The target is a DUF2690 domain-containing protein from Streptomyces, possibly a single domain of it: MEPTATVCAQDATTAYTGRGYGVLVELRYSARCHAAWARMSGTSPGDRIMLTVQYDEENSQEYRQQTGKTAHTPMAHVDSLTGVQACAIVEGRGTVCATTQATSATTRP

The starting design is a 73-residue minibinder: MEIDFDNLSEEEIRRGLLEIYADAYFFNNPAAKKMARRLQRTLNTAAGRRRARRFLRKMWRYFERKFQQQKKQ

Structure prediction before any mutation:
Amino acid sequence: MEPTATVCAQDATTAYTGRGYGVLVELRYSARCHAAWARMSGTSPGDRIMLTVQYDEENSQEYRQQTGKTAHTPMAHVDSLTGVQACAIVEGRGTVCATTQATSATTRP
Amino acid sequence: MEIDFDNLSEEEIRRGLLEIYADAYFFNNPAAKKMARRLQRTLNTAAGRRRARRFLRKMWRYFERKFQQQKKQ
Repeated sequence: MEPTATVCAQDATTAYTGRGYGVLVELRYSARCHAAWARMSGTSPGDRIMLTVQYDEENSQEYRQQTGKTAHTPMAHVDSLTGVQACAIVEGRGTVCATTQATSATTRP
Repeated sequence: MEIDFDNLSEEEIRRGLLEIYADAYFFNNPAAKKMARRLQRTLNTAAGRRRARRFLRKMWRYFERKFQQQKKQ
């Protein structure tokens, strides 16, 4: 299910962020809907966004960006973010994962 | 690019294991994926952190080559 077409996107927050290779990755979560998805920005066609659910790998989602500078995965139904990860695969360069808790102030130097 | 794997902090190790898990998932390497997930549970001990650092060194080189192969396209 596309996250932007549902009420779930209305209450969603970014739980974690990650930066690398000039891109931003976000783990998005809707507590109301028990749903998570991954979003990336600053990216290019060919880059991939992944939402992995380590305890239920069949529930993992992915999408290869086709156009523009952003992309997101479909939603996955999850009861919590334990074992859930958002990562961008930046083609030809490497991987960045959302590991920094997304509060108003980052804890990173 | 040279990374000093012997001096990675616990948080750096955890971040690296998450990246290797994603790489292993993407490149369809079930053994690396399973090990990355297992090692995440061992970081509370010095021995576990040492094993994870060695694993990260090996897998980082492996997946760096995989990403370089993508550039040939």

The site is a set of strands and their adjoining loops. Binder helix 1 lies across target Met50, Thr52, Gln85, Cys87, Ile89 and Thr95. Helix 2 meets target Gln54 and Glu57, and helix 3 covers the target's turn around Gly92. All structures and outcomes here are computed rather than measured, with the effect of each change inferred from a model's assessment of the predicted interface. Each step alters the best binder so far, called the parent sequence.

## Step 1: position 18

Changing leucine 18 to tyrosine is predicted to be severely damaging. Leucine rests against target Gln85, whereas the variant cannot be placed reliably on the target. The larger ring may not fit beneath helix 1.

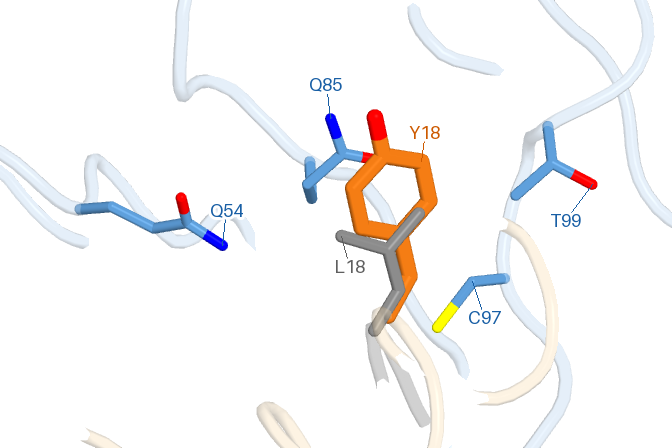
Leucine 18 to tyrosine, with the old side chain gray, the new one orange, and target Gln54, Gln85, Cys97 and Thr99 blue. The close-ups each come from a single predicted structure, whose polar contacts are dashed; the description keeps to bonds found in a majority of the models.

## Step 2: position 28

Asparagine 28 to lysine is computed to be favorable and joins the parent sequence. Neither residue at this loop position touches the target consistently, so contacts do not explain the gain.

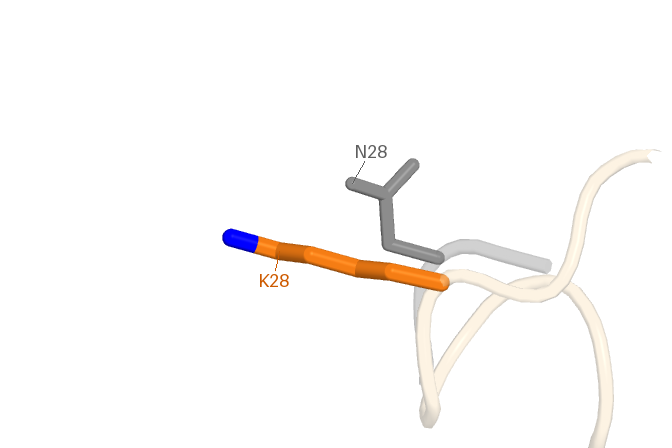
Asparagine 28 to lysine, with no target residue near enough to draw.

## Step 3: positions 18 and 21

With leucine 18 to histidine and tyrosine 21 to lysine, computed binding goes down sharply. In the parent sequence, Leu18 meets target Gln85, while Tyr21 lies against target Thr52 and Gln54 and hydrogen bonds to Glu57. The variant has no dependable binding geometry, and either change could be responsible.

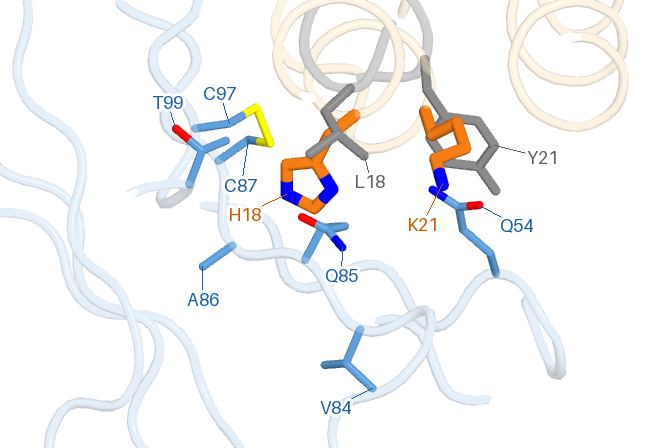
Leucine 18 to histidine and tyrosine 21 to lysine, overlaid on the earlier pose near target Gln54, Gln85 and Cys87.

## Step 4: positions 23 and 25

Aspartate 23 to glutamate with tyrosine 25 to arginine scores far above the parent sequence, and both are kept. Glu23 retains the hydrogen bond to target Thr95 and, being longer, also packs against it. Arg25 stays on target Met50 and trades packing against Thr52 and Ser60 for a hydrogen bond to Thr52. Long polar side chains may suit these exposed strands, although the two contributions cannot be separated.

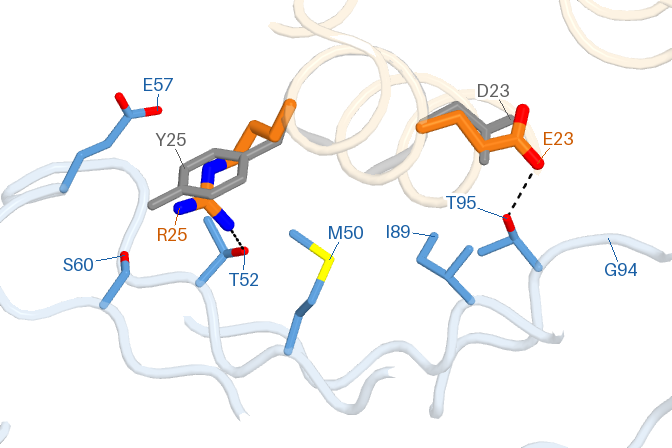
Aspartate 23 to glutamate and tyrosine 25 to arginine, with target Met50, Thr52, Ser60 and Thr95.

## Step 5: positions 26 and 33

Phenylalanine 26 to methionine with lysine 33 to glutamine is computed to be unfavorable. Met26 still touches target Arg48 and Ile89, but Gln33 replaces a salt bridge to target Glu57 with a hydrogen bond. Binder Arg25 pairs with that glutamate and gives up its bond to target Thr52. Losing either the ring or the charge could account for the decline.

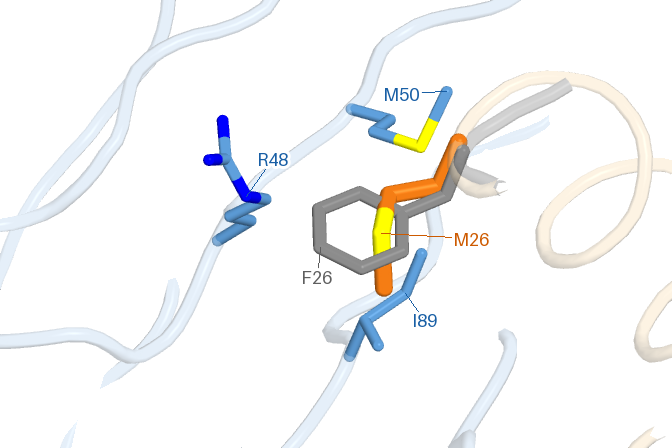
Phenylalanine 26 to methionine, beside target Arg48, Met50 and Ile89.

## Step 6: positions 15 and 23

Arginine 15 to valine with glutamate 23 to lysine scores far below the parent sequence. Val15 maintains contact with target Thr99, while Lys23 touches target Thr95 without hydrogen bonding. Lysine cannot accept a hydrogen bond as a carboxylate does, which may contribute.

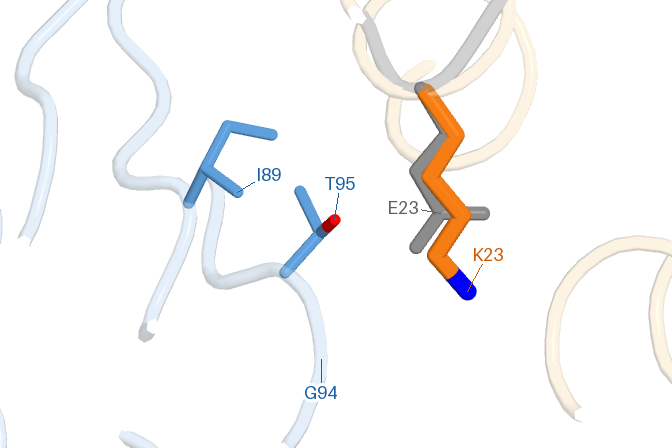
Glutamate 23 to lysine, near target Ile89, Gly94 and Thr95.

## Step 7: position 37

Arginine 37 to glutamine is predicted to be tolerated, with no clear gain, and is not adopted. Arginine lies against target Gln54 and bonds to its backbone. Glutamine only grazes it, and binder Gln40 also loses its bond there, suggesting that these helix 2 contacts are dispensable.

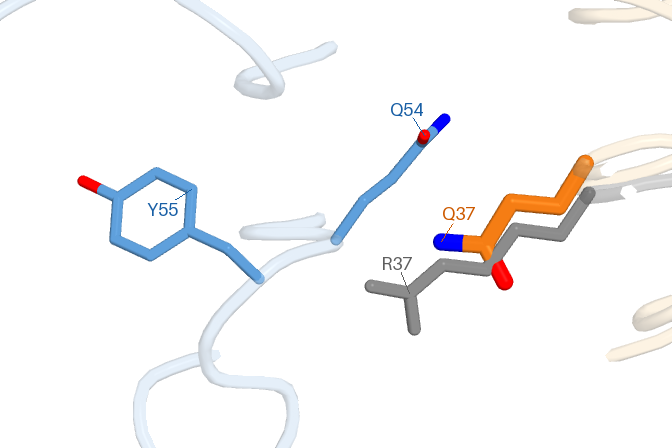
Arginine 37 to glutamine, beside target Gln54 and Tyr55.

## Step 8: positions 40 and 67

Glutamine 40 to alanine with phenylalanine 67 to isoleucine is computed to be strongly unfavorable. Ala40 forfeits the hydrogen bond to target Gln54. On helix 3, Ile67 still covers target Gly92 through Gly94 but no longer reaches Ile89. The polar loss, the hydrophobic loss or both may matter.

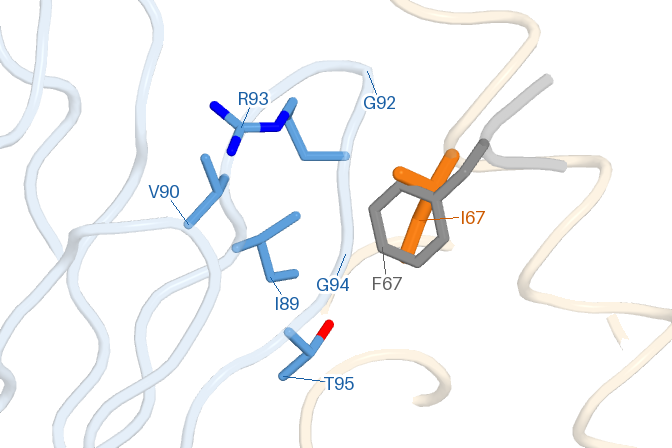
Phenylalanine 67 to isoleucine, with target Ile89, Gly92, Arg93 and Gly94.

## Step 9: positions 21 and 30

After tyrosine 21 to glutamine and proline 30 to lysine, computed binding goes down steeply. Gln21 scarcely reaches target Thr52 and lacks tyrosine's contacts with Gln54 and Glu57. Helix 2 also loses hydrogen bonds to target Gln54. Position 30 makes no lasting contact in either form, which points toward the missing ring, though replacing proline could alter the fold.

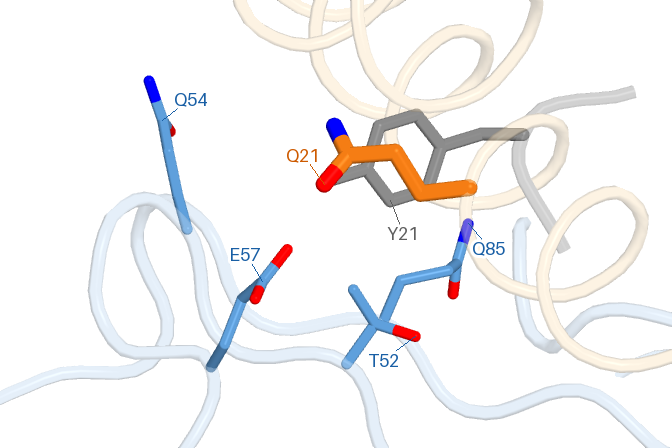
Tyrosine 21 to glutamine, among target Thr52, Gln54, Glu57 and Gln85.

## Step 10: positions 19 and 72

Glutamate 19 to arginine with lysine 72 to asparagine is predicted to be advantageous, and both carry forward. Arg19 lies on target Thr95 and Cys97 as glutamate does, and position 72 stays off the interface. The benefit may be indirect: binder Arg15 gains hydrogen bonds to target Gln85 and binder Leu18 reaches target Gln54, although some neighboring contacts lapse.

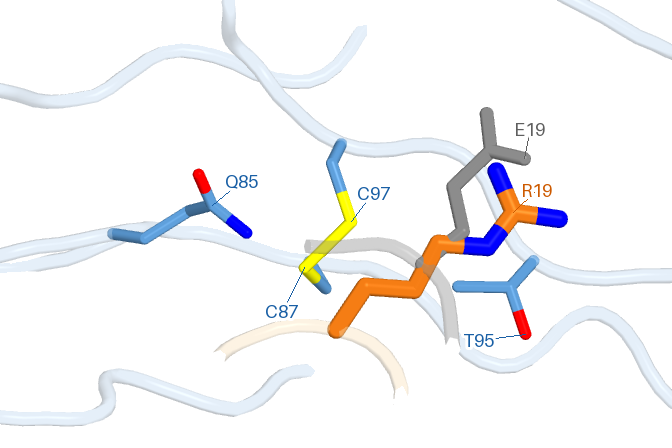
Glutamate 19 to arginine, with target Gln85, Cys87, Thr95 and Cys97.

## Step 11: positions 14 and 18

Arginine 14 to aspartate with leucine 18 to asparagine scores far below the parent sequence. Position 14 loses only a glancing contact with target Gln54. Asn18 hydrogen bonds to target Gln85 but abandons Gln54 and Gly83, and binder Arg15 loses its own bonds to Gln85. The new polar contacts may be a poor substitute for leucine's nonpolar fit, though the charge reversal could also contribute.

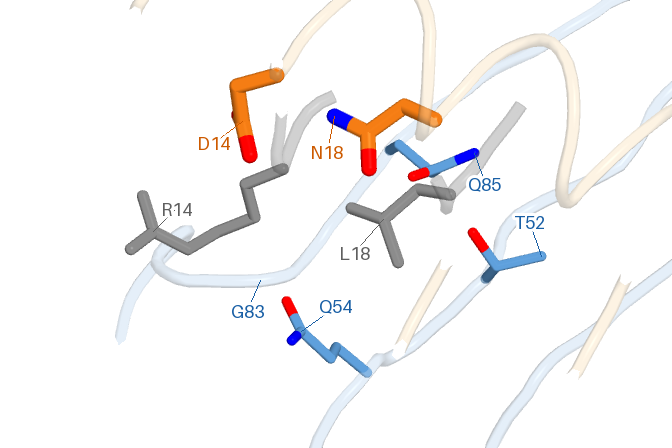
Arginine 14 to aspartate and leucine 18 to asparagine, near target Gln54, Gly83 and Gln85.

## Step 12: positions 40 and 41

Glutamine 40 to lysine with arginine 41 to leucine is predicted to be highly damaging. Lys40 bonds to target Gln54 but loses the packing and backbone hydrogen bond that Gln40 makes with target Tyr55. Leu41 touches that tyrosine, as arginine does. A looser hold on this loop is a plausible cause.

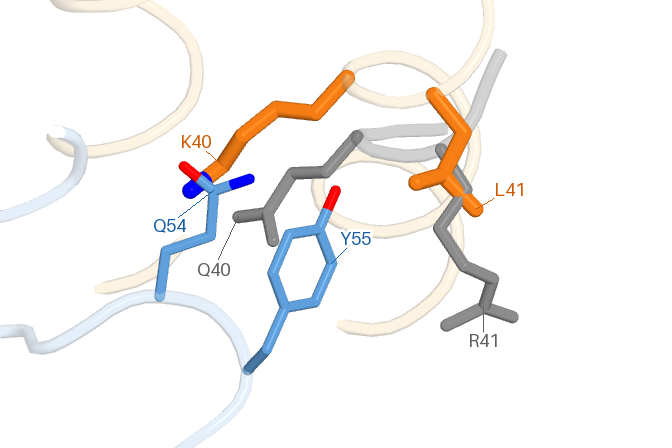
Glutamine 40 to lysine and arginine 41 to leucine, beside target Gln54 and Tyr55.

## Step 13: position 23

Glutamate 23 to phenylalanine sends computed binding sharply down. The ring spreads over target Met50, Cys87, Thr95 and Cys97, but the hydrogen bond to Thr95 disappears. The binder shifts, and its Arg25 loses a salt bridge that the parent sequence makes with target Glu62. The added hydrophobic contact apparently does not repay the disruption.

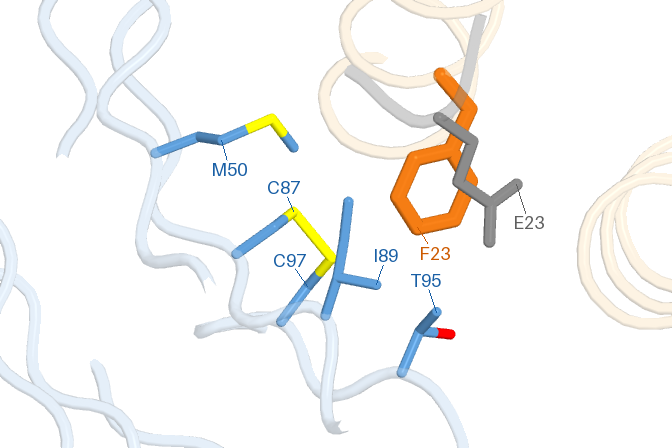
Glutamate 23 to phenylalanine, among target Met50, Cys87, Thr95 and Cys97.

## Step 14: position 19

Arginine 19 to serine is computed to be very unfavorable. Serine touches target Thr95 but falls short of Cys97, and binder Ala22 and Gln40 lose packing too. Glutamate and arginine both span these two target residues, so length probably matters here.

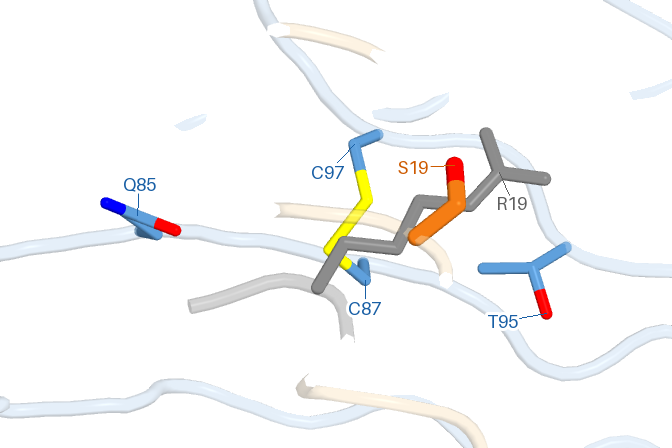
Arginine 19 to serine, with target Gln85, Cys87, Thr95 and Cys97.

## Step 15: positions 23 and 40

With glutamate 23 to alanine and glutamine 40 to serine, the design scores far below the parent sequence. Ala23 lets go of target Thr95, while Ser40 leaves target Tyr55 and merely brushes Gln54. Both replacements seem too short to reach their partners.

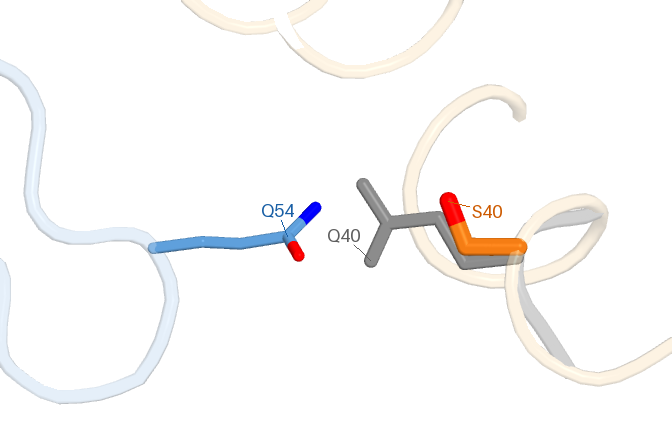
Glutamine 40 to serine near target Gln54, with the old binder overlaid on the new pose.

## Step 16: positions 26 and 41

Phenylalanine 26 to tryptophan with arginine 41 to valine is predicted to be damaging. Trp26 keeps target Arg48 and Ile89 and adds Arg64, and Val41 still meets target Tyr55. The contacts offer no clear reason for the decline.

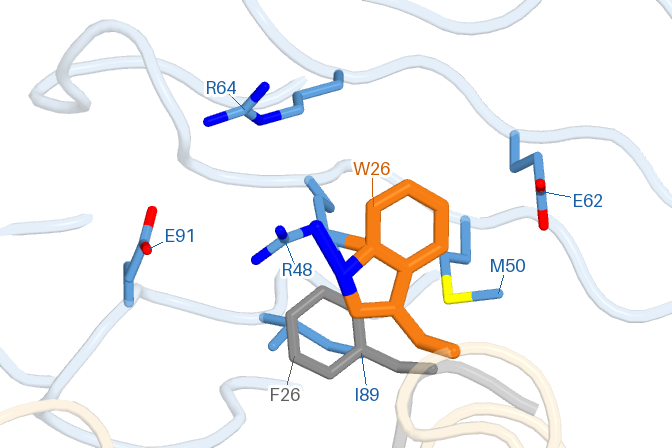
Phenylalanine 26 to tryptophan, near target Arg48, Arg64 and Ile89.

## Step 17: positions 22 and 71

Alanine 22 to leucine with lysine 71 to alanine is computed to be strongly unfavorable. Leu22 extends beyond target Met50 to Cys87 and Ile89, and Ala71 remains on target Gly92. Contacts with target Tyr55 and Glu91 vanish, perhaps because bulk under helix 1 changes how the other helices sit.

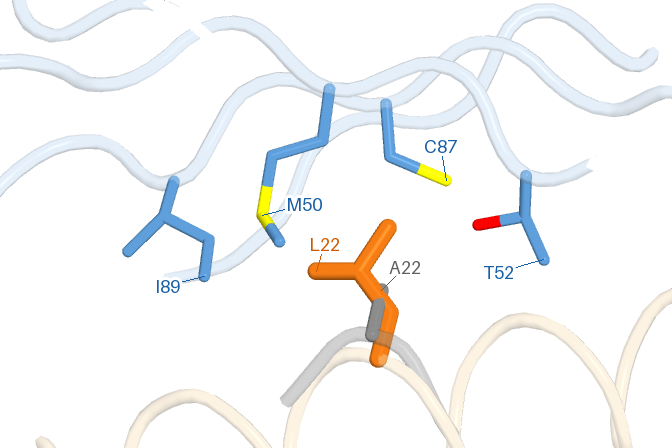
Alanine 22 to leucine, among target Met50, Thr52, Cys87 and Ile89.

## Step 18: position 23

With glutamate 23 to tyrosine, computed binding goes down greatly. Tyrosine preserves a hydrogen bond to target Thr95 and adds contact with Cys97. As with phenylalanine, however, binder Arg19, Ala22 and Arg25 lose their interactions with target Thr95, Met50 and Glu62, respectively. A hydrogen bond alone therefore seems insufficient, and size or charge probably counts too.

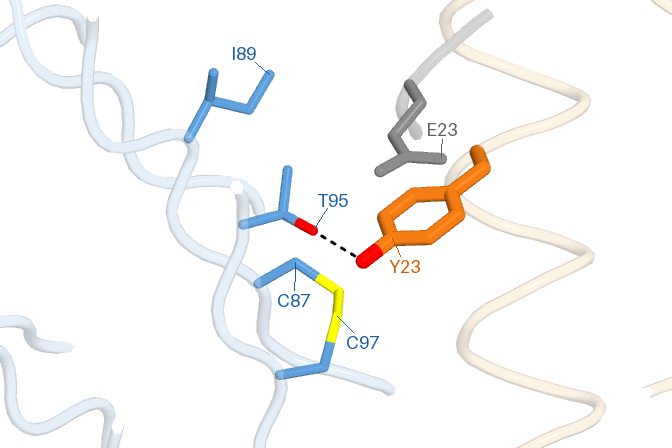
Glutamate 23 to tyrosine, with target Cys87, Ile89, Thr95 and Cys97.

## The final design and the target's preferences

The best design comes from step 10. It carries asparagine 28 to lysine, aspartate 23 to glutamate, tyrosine 25 to arginine, glutamate 19 to arginine and lysine 72 to asparagine. It scores far above the start, and its interface is predicted with confidence.

Final sequence: MEIDFDNLSEEEIRRGLLRIYAEARFFKNPAAKKMARRLQRTLNTAAGRRRARRFLRKMWRYFERKFQQQKNQ

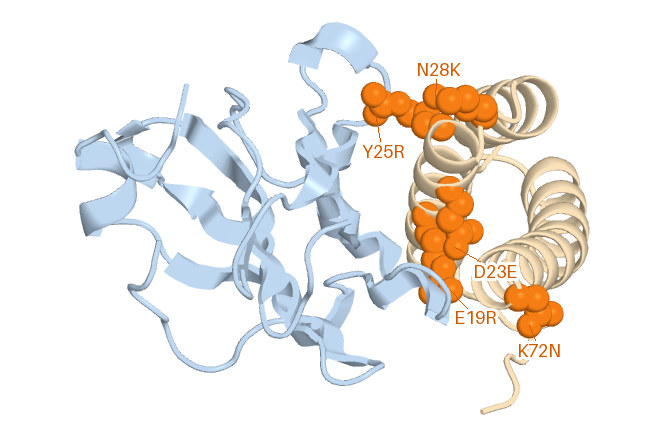
The final complex, with the target pale blue, the binder pale orange and side chains that differ from the start as orange spheres.

The predictions favor a closely fitted helix 1, with leucine at 18 against target Gln54, Gly83 and Gln85, tyrosine at 21 against Thr52 and Glu57, a small residue at 22 over Met50, and phenylalanine at 26 on Arg48 and Ile89. Long charged side chains surround these: arginine at 15 reaches target Tyr16 and Gln85, arginine at 19 spans Thr95 and Cys97, glutamate at 23 bonds to Thr95, and arginine at 25 pairs with Glu62. On the other helices, the preferred residues are lysine at 33 facing target Glu57, glutamine at 40 on Gln54 and Tyr55, and phenylalanine at 67 reaching Ile89. Position 37 appears more permissive.

Single changes support the preferences at binder positions 18, 19 and 23, while the others rest on paired changes. The predictions argue against aromatic rings at 18 and 23, bulk at 22, and short side chains at 19, 23 and 40. Added contact at one position is no sign of better computed binding when it unsettles the rest of the interface.